The target is a DUF7882 domain-containing protein from Mycobacteriaceae.

Target sequence: MATLRCGEQDLPLTFTNEFLAHLQVAVHRRFAHAGGFFVTGTHPVSDGHEATVSYWLGPTTPLVFSYDIRNESGERIPPVTLDHEEIEAMLEAMDRPVGVHLTGEVWLTFRDRV

Starting binder sequence: MTVLEVNGKEYEVIDVEKKSKNRVILYLDTDGKEAVARVYIDDYNAIIHFNGFYYNLDAKTYRKLVKFLKSQ

Backbone model:
Amino acid sequence: MATLRCGEQDLPLTFTNEFLAHLQVAVHRRFAHAGGFFVTGTHPVSDGHEATVSYWLGPTTPLVFSYDIRNESGERIPPVTLDHEEIEAMLEAMDRPVGVHLTGEVWLTFRDRV
Amino acid sequence: MTVLEVNGKEYEVIDVEKKSKNRVILYLDTDGKEAVARVYIDDYNAIIHFNGFYYNLDAKTYRKLVKFLKSQ
């Protein structure tokens, strides 16, 4: 499972290799020329209720990006091909007050209508 | 047809571009207005980038997404 550790804590958010690879490049670019930013997500907290939490990531925050190397079938996962447009979109998101917002307090549904 | 519902608003999925098995673009339409949702997906999780926000899919929505993509 792809994870991002901030300091001594893995962020309790769901990631993918694709998302983290783009985020890693965006973080590198941002910290070269700007300050920190927020990652905001909604996840269960200690009493089981969900909360929206913003995590501050700055140039001095120890960050560890961990990637999956094998899928559920045991096949090797190929290296991520970076998309310049997605990196730029992440950089824009980093300038927002909530930063990179992985989930809102709203729901997303696929449904089939035939 | 398949509908993506975001914040109570419905978007018809009118086309799918599979850039790789892990990167998908959904082309969306609502009332004649086009939109794009970009999908980061693996065997466990998915994140959809839509309208400036990144949505972590819960397990139920992820399974529906995977089933839909298999049919494409």

None of these binders has been made or tested, so every structure and binding effect is a prediction.

## Variant 1

After Y40E+F53L+F68M, the binder is predicted to lose affinity relative to the starting design. Y40 originally rests against target E18, F19 and H22 and hydrogen-bonds to E86, while F53 and F68 meet target H101 and F110. The variant cannot be placed reliably. Glutamate between two target acids is a plausible cause, though three aromatic rings disappear at once.

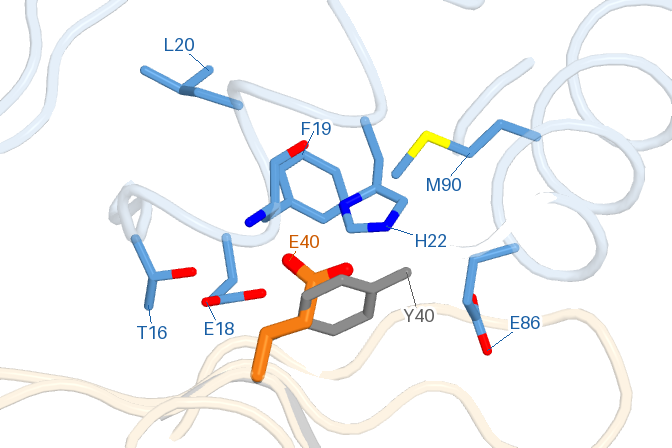
Y40E laid onto the earlier pose near target E18, F19, H22 and E86, with the old side chain gray, the new one orange and target residues blue. These views use one predicted model apiece and draw its polar contacts as dashes; some don't hold up in repeat predictions, and the text doesn't count them.

## Variant 2

Computationally, Y54R+K64A binds less favorably than the running best, still the starting design. Y54 lies against target F19, M90, V100 and L102, with its backbone paired to H101 and T103; K64 only grazes the target. No dependable pose emerges, probably because arginine brings a charge into a hydrophobic patch.

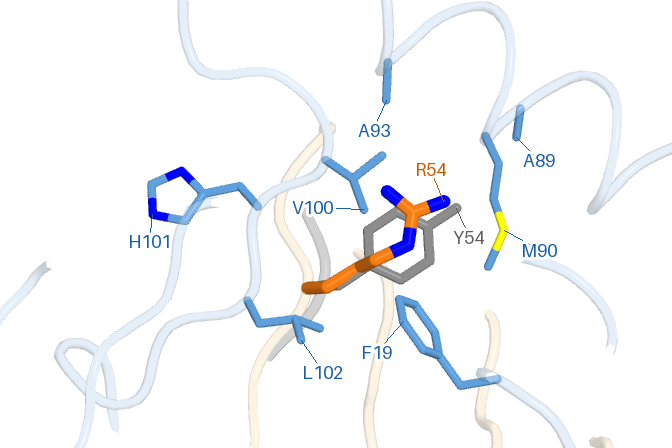
Y54R beside target F19, M90, V100 and L102.

## Variant 3

D42K+F53Y+N56S makes a weaker predicted hit than the running best. The original residues touch target T16, H101 and T14, respectively. Lysine might be expected to relieve repulsion between D42 and target D68, yet the binding mode becomes uncertain, and the contacts do not explain why.

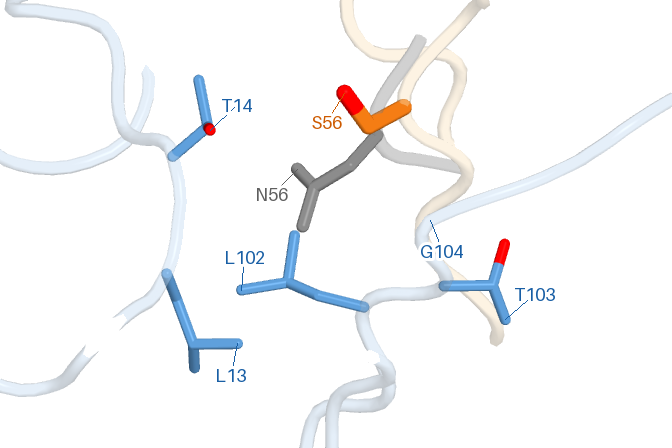
N56S beside target T14, L102 and T103.

## Variant 4

After K21A+R38E+F68V, predicted affinity is on par with the running best, which stays in place. K21 has little contact to lose, and V68 still reaches target F110. R38E trades salt bridges to target E85 and E86 for like-charge neighbors, D83 and E86. Either those bridges matter little or new contacts elsewhere, including I47 with target L102, compensate.

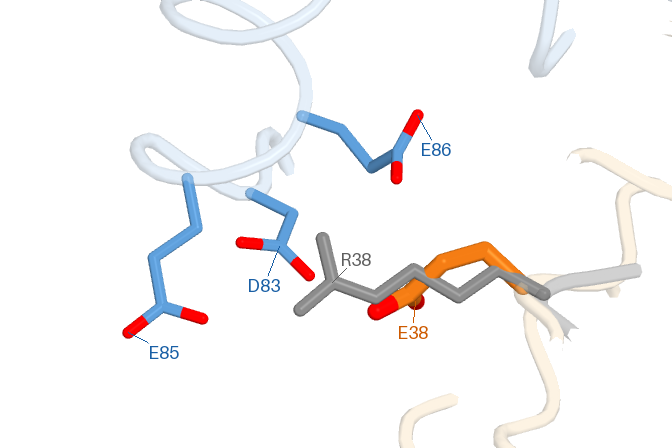
R38E beside target D83, E85 and E86.

## Variant 5

Computationally, M1P+Y44K+I48V binds more favorably than the running best, and all three mutations are carried forward. P1 keeps the backbone hydrogen bond to target R113, while V48 loses steady contact with target L108. K44 gives up tyrosine's hydrogen bond to the backbone of target E72 but stays against that residue. A positive charge may suit this acidic loop, although no mutation is isolated.

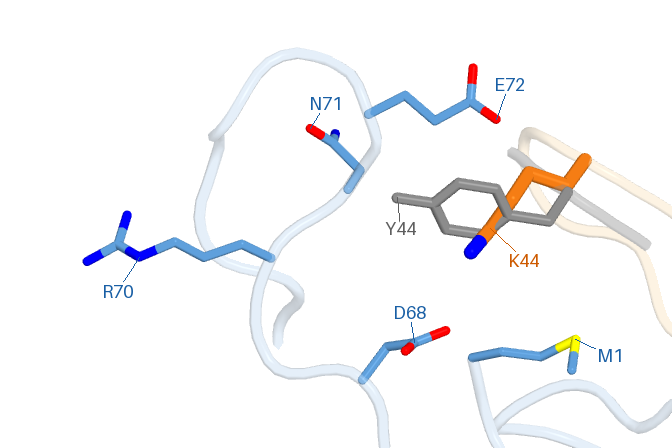
Y44K beside target D68, N71 and E72.

## Variant 6

With E12Q+D43G+N45D, the binder is a weaker predicted hit than the running best. Neutral Q12 loses the salt bridge to target R113, and G43 loses the hydrogen bond to the backbone of target E72. D45 still touches target T14. The two lost polar contacts may outweigh the relief of repulsion between D43 and target E72.

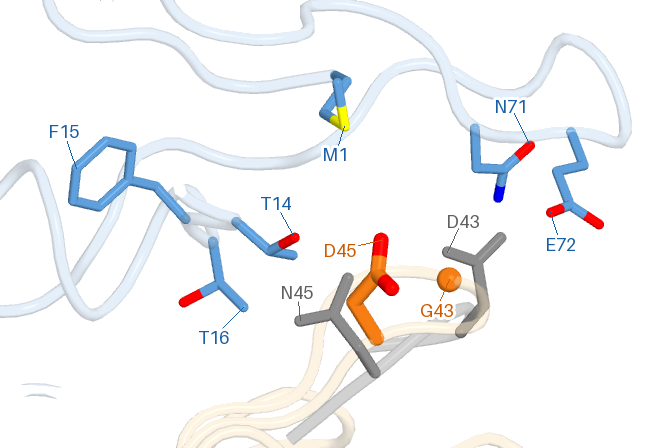
N45D and D43G beside target T14, T16, N71 and E72.

## Variant 7

After L4H+Y55W, the binder is expected to lose affinity relative to the running best. W55 keeps target T103 and adds W107, but position 4 moves from target L108 to T109. Replacing a leucine-to-leucine contact with a polar one may cost more than the larger ring gains.

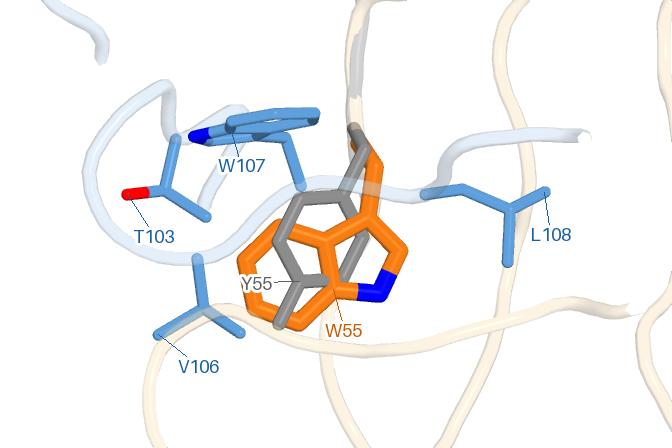
Y55W beside target T103, W107 and L108.

## Variant 8

Computationally, N45G+Y54L binds far less favorably than the running best, with no trustworthy placement. Glycine removes the side chain touching target T14 and may loosen the binder's loop. Leucine is hydrophobic, but may fill the patch at target F19, M90, V100 and L102 less well than a flat ring.

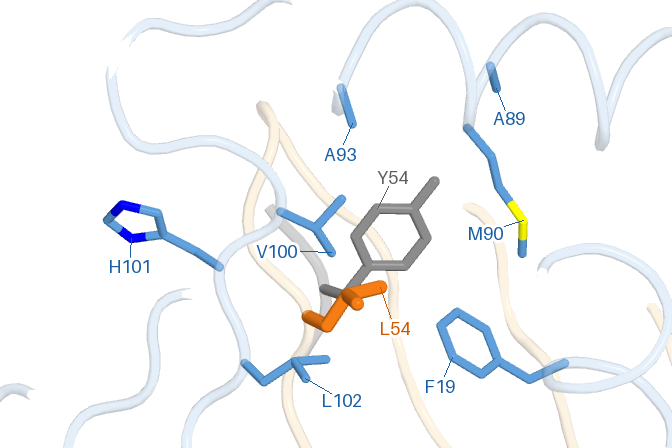
Y54L beside target F19, M90, V100 and L102.

## Variant 9

N22K+H49A gives a predicted hit comparable to the running best and is not kept. K22 touches target E18 as asparagine does, without forming a salt bridge. Alanine removes only H49's glancing contacts with target E86 and A89. Both positions appear tolerant.

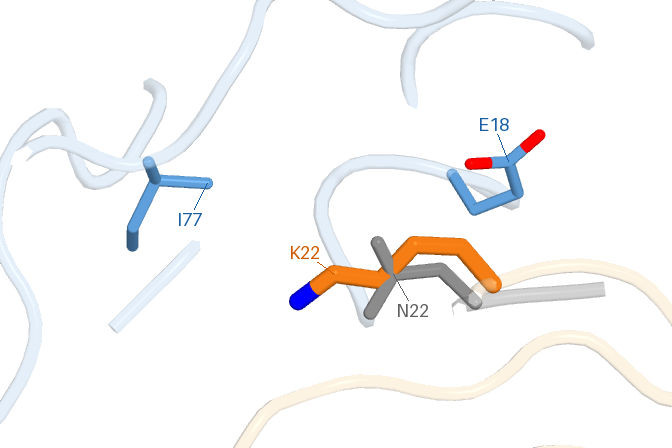
N22K beside target E18 and I77.

## Variant 10

After R23L+R38K+L69I, predicted affinity falls below the running best, and the pose is unresolved. R23 in the running best forms salt bridges with target E18 and D83, which leucine cannot do. K38 keeps its charge, and L69 has no steady target contact. Since variant 4 tolerates even charge reversal at 38, R23L is the likeliest cause.

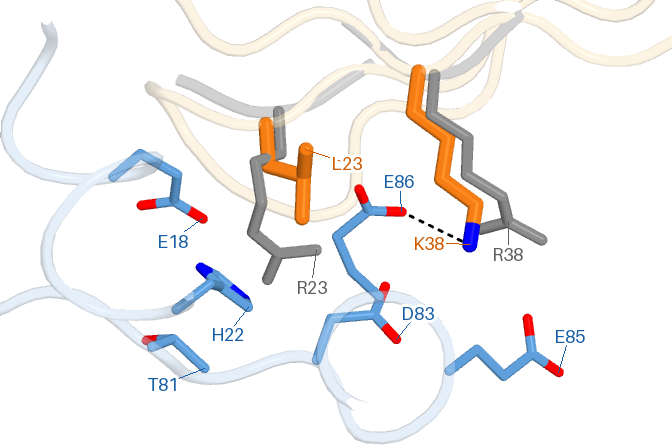
R23L and R38K beside target E18, D83, E85 and E86.

## Variant 11

Computationally, V3I+L4Y+I47T binds less favorably than the running best. I3 keeps its backbone bond to target R111, and Y4 reaches target F110 as well as L108. However, I47's contacts with target F15 and F19 dwindle to a brush with F19 and L102. Smaller, polar threonine probably suits this hydrophobic surface poorly, though the bulk of Y4 could also contribute.

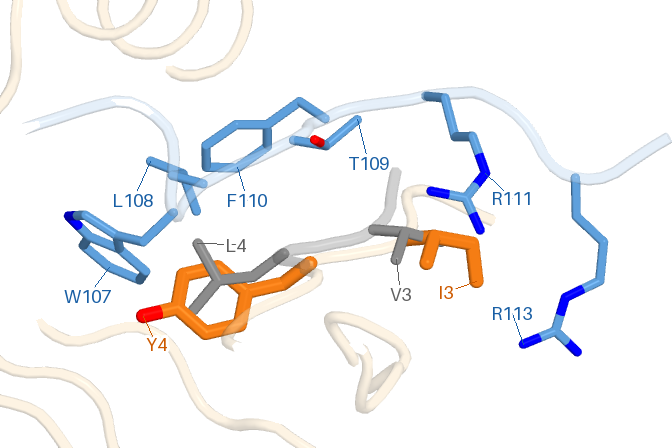
V3I and L4Y beside target L108, F110, R111 and R113.

## Variant 12

With V3A+E5R, the binder is a comparable predicted hit, and the running best stands. Position 3's backbone partner changes from target R111 to T109, while R5 pairs with target W107. The binder's first strand appears to slide two residues along the target strand, with new contacts perhaps replacing those lost.

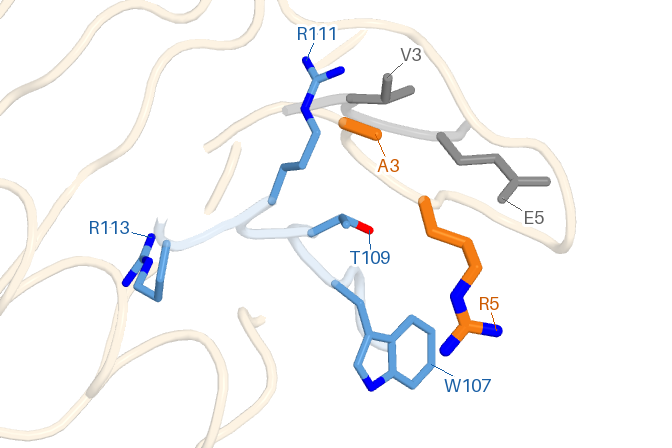
V3A and E5R beside target W107, T109, R111 and R113.

## Variant 13

After D43I+K44E, the binder shows a large predicted loss in affinity against the running best and has no well-defined pose. In the running best, D43 hydrogen-bonds to the backbone of target E72, and K44 lies against that residue. Isoleucine's side chain cannot hydrogen-bond, and E44 would likely be repelled by this acidic loop.

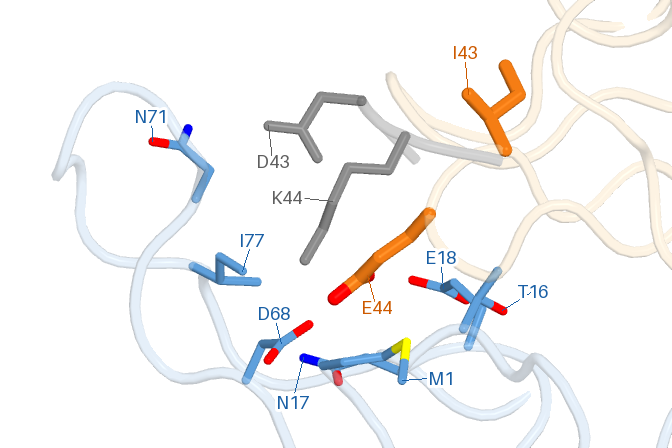
D43I and K44E laid onto the earlier pose near target M1, D68 and N71.

## Variant 14

Computationally, Y54F+T61S binds far more favorably than the running best, and both mutations are carried forward. F54 retains tyrosine's hydrophobic and backbone contacts, and shedding the hydroxyl may make it easier to bury. Where T61 only skims target L108, S61 meets target T109 and F110 and hydrogen-bonds to the F110 backbone. K44 also gains a salt bridge to target E72. Either mutation, or both, could be responsible.

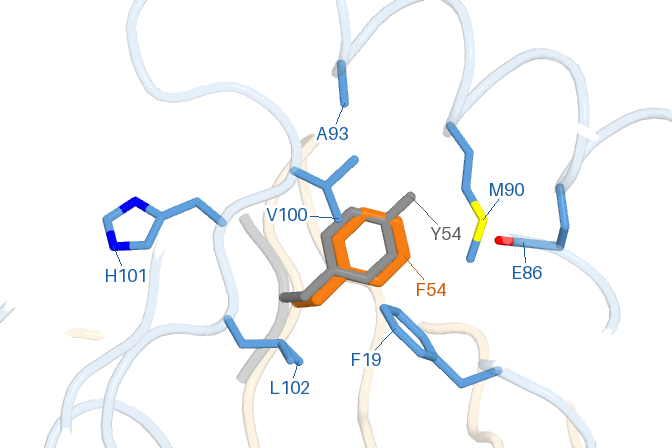
Y54F beside target F19, M90, V100 and L102.

## Variant 15

N45M+F68Y gives a stronger predicted hit and becomes the running best. N45 touches only target T14, whereas the longer, nonpolar M45 spreads across target M1, T14, F15 and T16. Y68 keeps the contact with target F110. The broader packing at 45 is the more visible explanation, and the gain comes despite K44 losing its salt bridge.

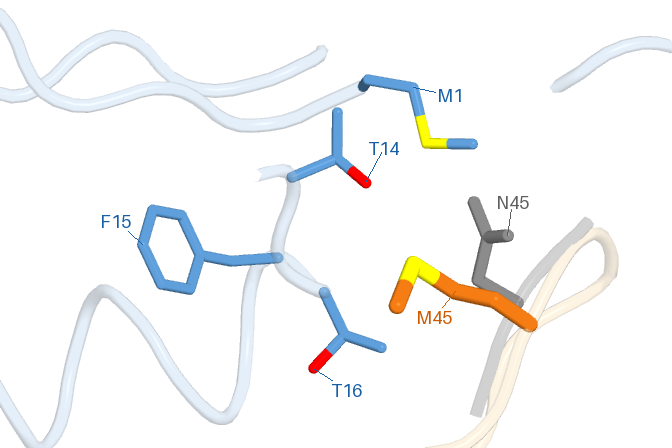
N45M beside target M1, T14, F15 and T16.

## Variant 16

After E5K+E12N+L26M, predicted affinity drops far below the running best. Salt bridges from E5 to target R111 and from E12 to target R113 vanish, and position 26 moves from target F110 to L108. The first strand slides again, pairing K5 with target W107. A similar slide is tolerated in variant 12, so the additional changes at 12 and 26, or the newer background, may account for the difference.

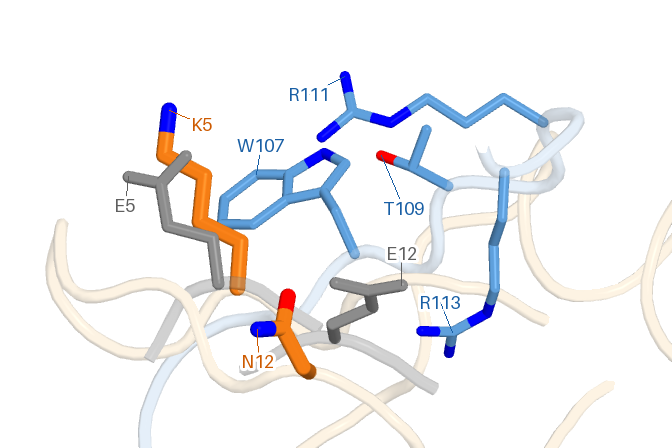
E5K and E12N beside target W107, T109, R111 and R113.

## Variant 17

Computationally, P1A+L4I+E10L binds far less favorably than the running best. A1 loses the backbone bond to target R113, I4 keeps target L108 but loses F110, and L10 gives up salt bridges to target R111 and R113. N7's backbone bond to target W107 also disappears. Together, these losses suggest a loosened grip along the target's last strand.

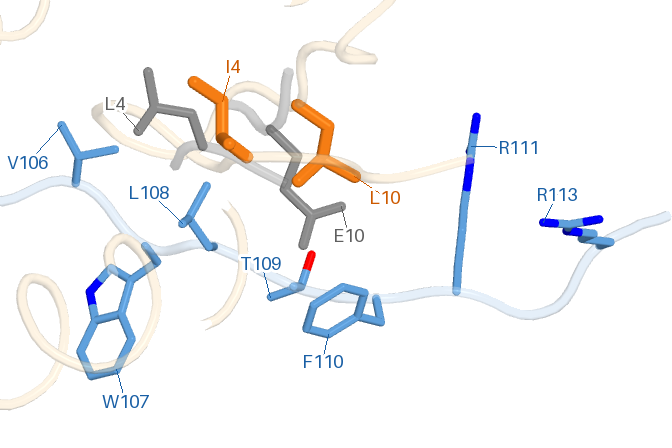
L4I and E10L beside target L108, F110, R111 and R113.

## What the target favors

The best design is variant 15, which carries M1P+Y44K+N45M+I48V+Y54F+T61S+F68Y and is predicted to bind far better than the start.

Final binder sequence: PTVLEVNGKEYEVIDVEKKSKNRVILYLDTDGKEAVARVYIDDKMAIVHFNGFFYNLDAKSYRKLVKYLKSQ

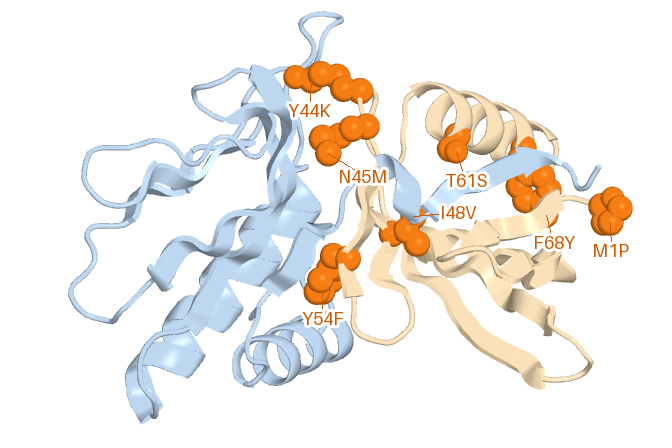
The final complex, with the target pale blue, the binder pale orange and side chains that differ from the start as orange spheres.

Because mutations always come in groups, preferences at single positions are inferences. The predictions favor a binder that pairs its backbone with two target strands: binder positions 1 to 7 along target W107 to R113, and position 54 beside target H101 and T103.

Around that pairing, they favor hydrophobic side chains: phenylalanine at 54 against target F19, M90, V100 and L102, isoleucine at 47, methionine at 45, and leucines at 4 and 26 by target F110. Tyrosine at 40 suits the mixed surface at target F19 and E86, and a small serine at 61 supplies a hydrogen bond to the target backbone.

Charges are best matched locally, with glutamates at 10 and 12 facing target R111 and R113, arginine at 23 facing the acids around target D83, and lysine at 44 near target E72, beside a hydrogen-bonding aspartate at 43. Binder positions 21, 22, 38, 49 and 68 appear more forgiving.

The predictions argue against losing the ring at 54, making 47 polar, replacing L4, placing acids at 40 or 44, and removing the charges at 10, 12 or 23.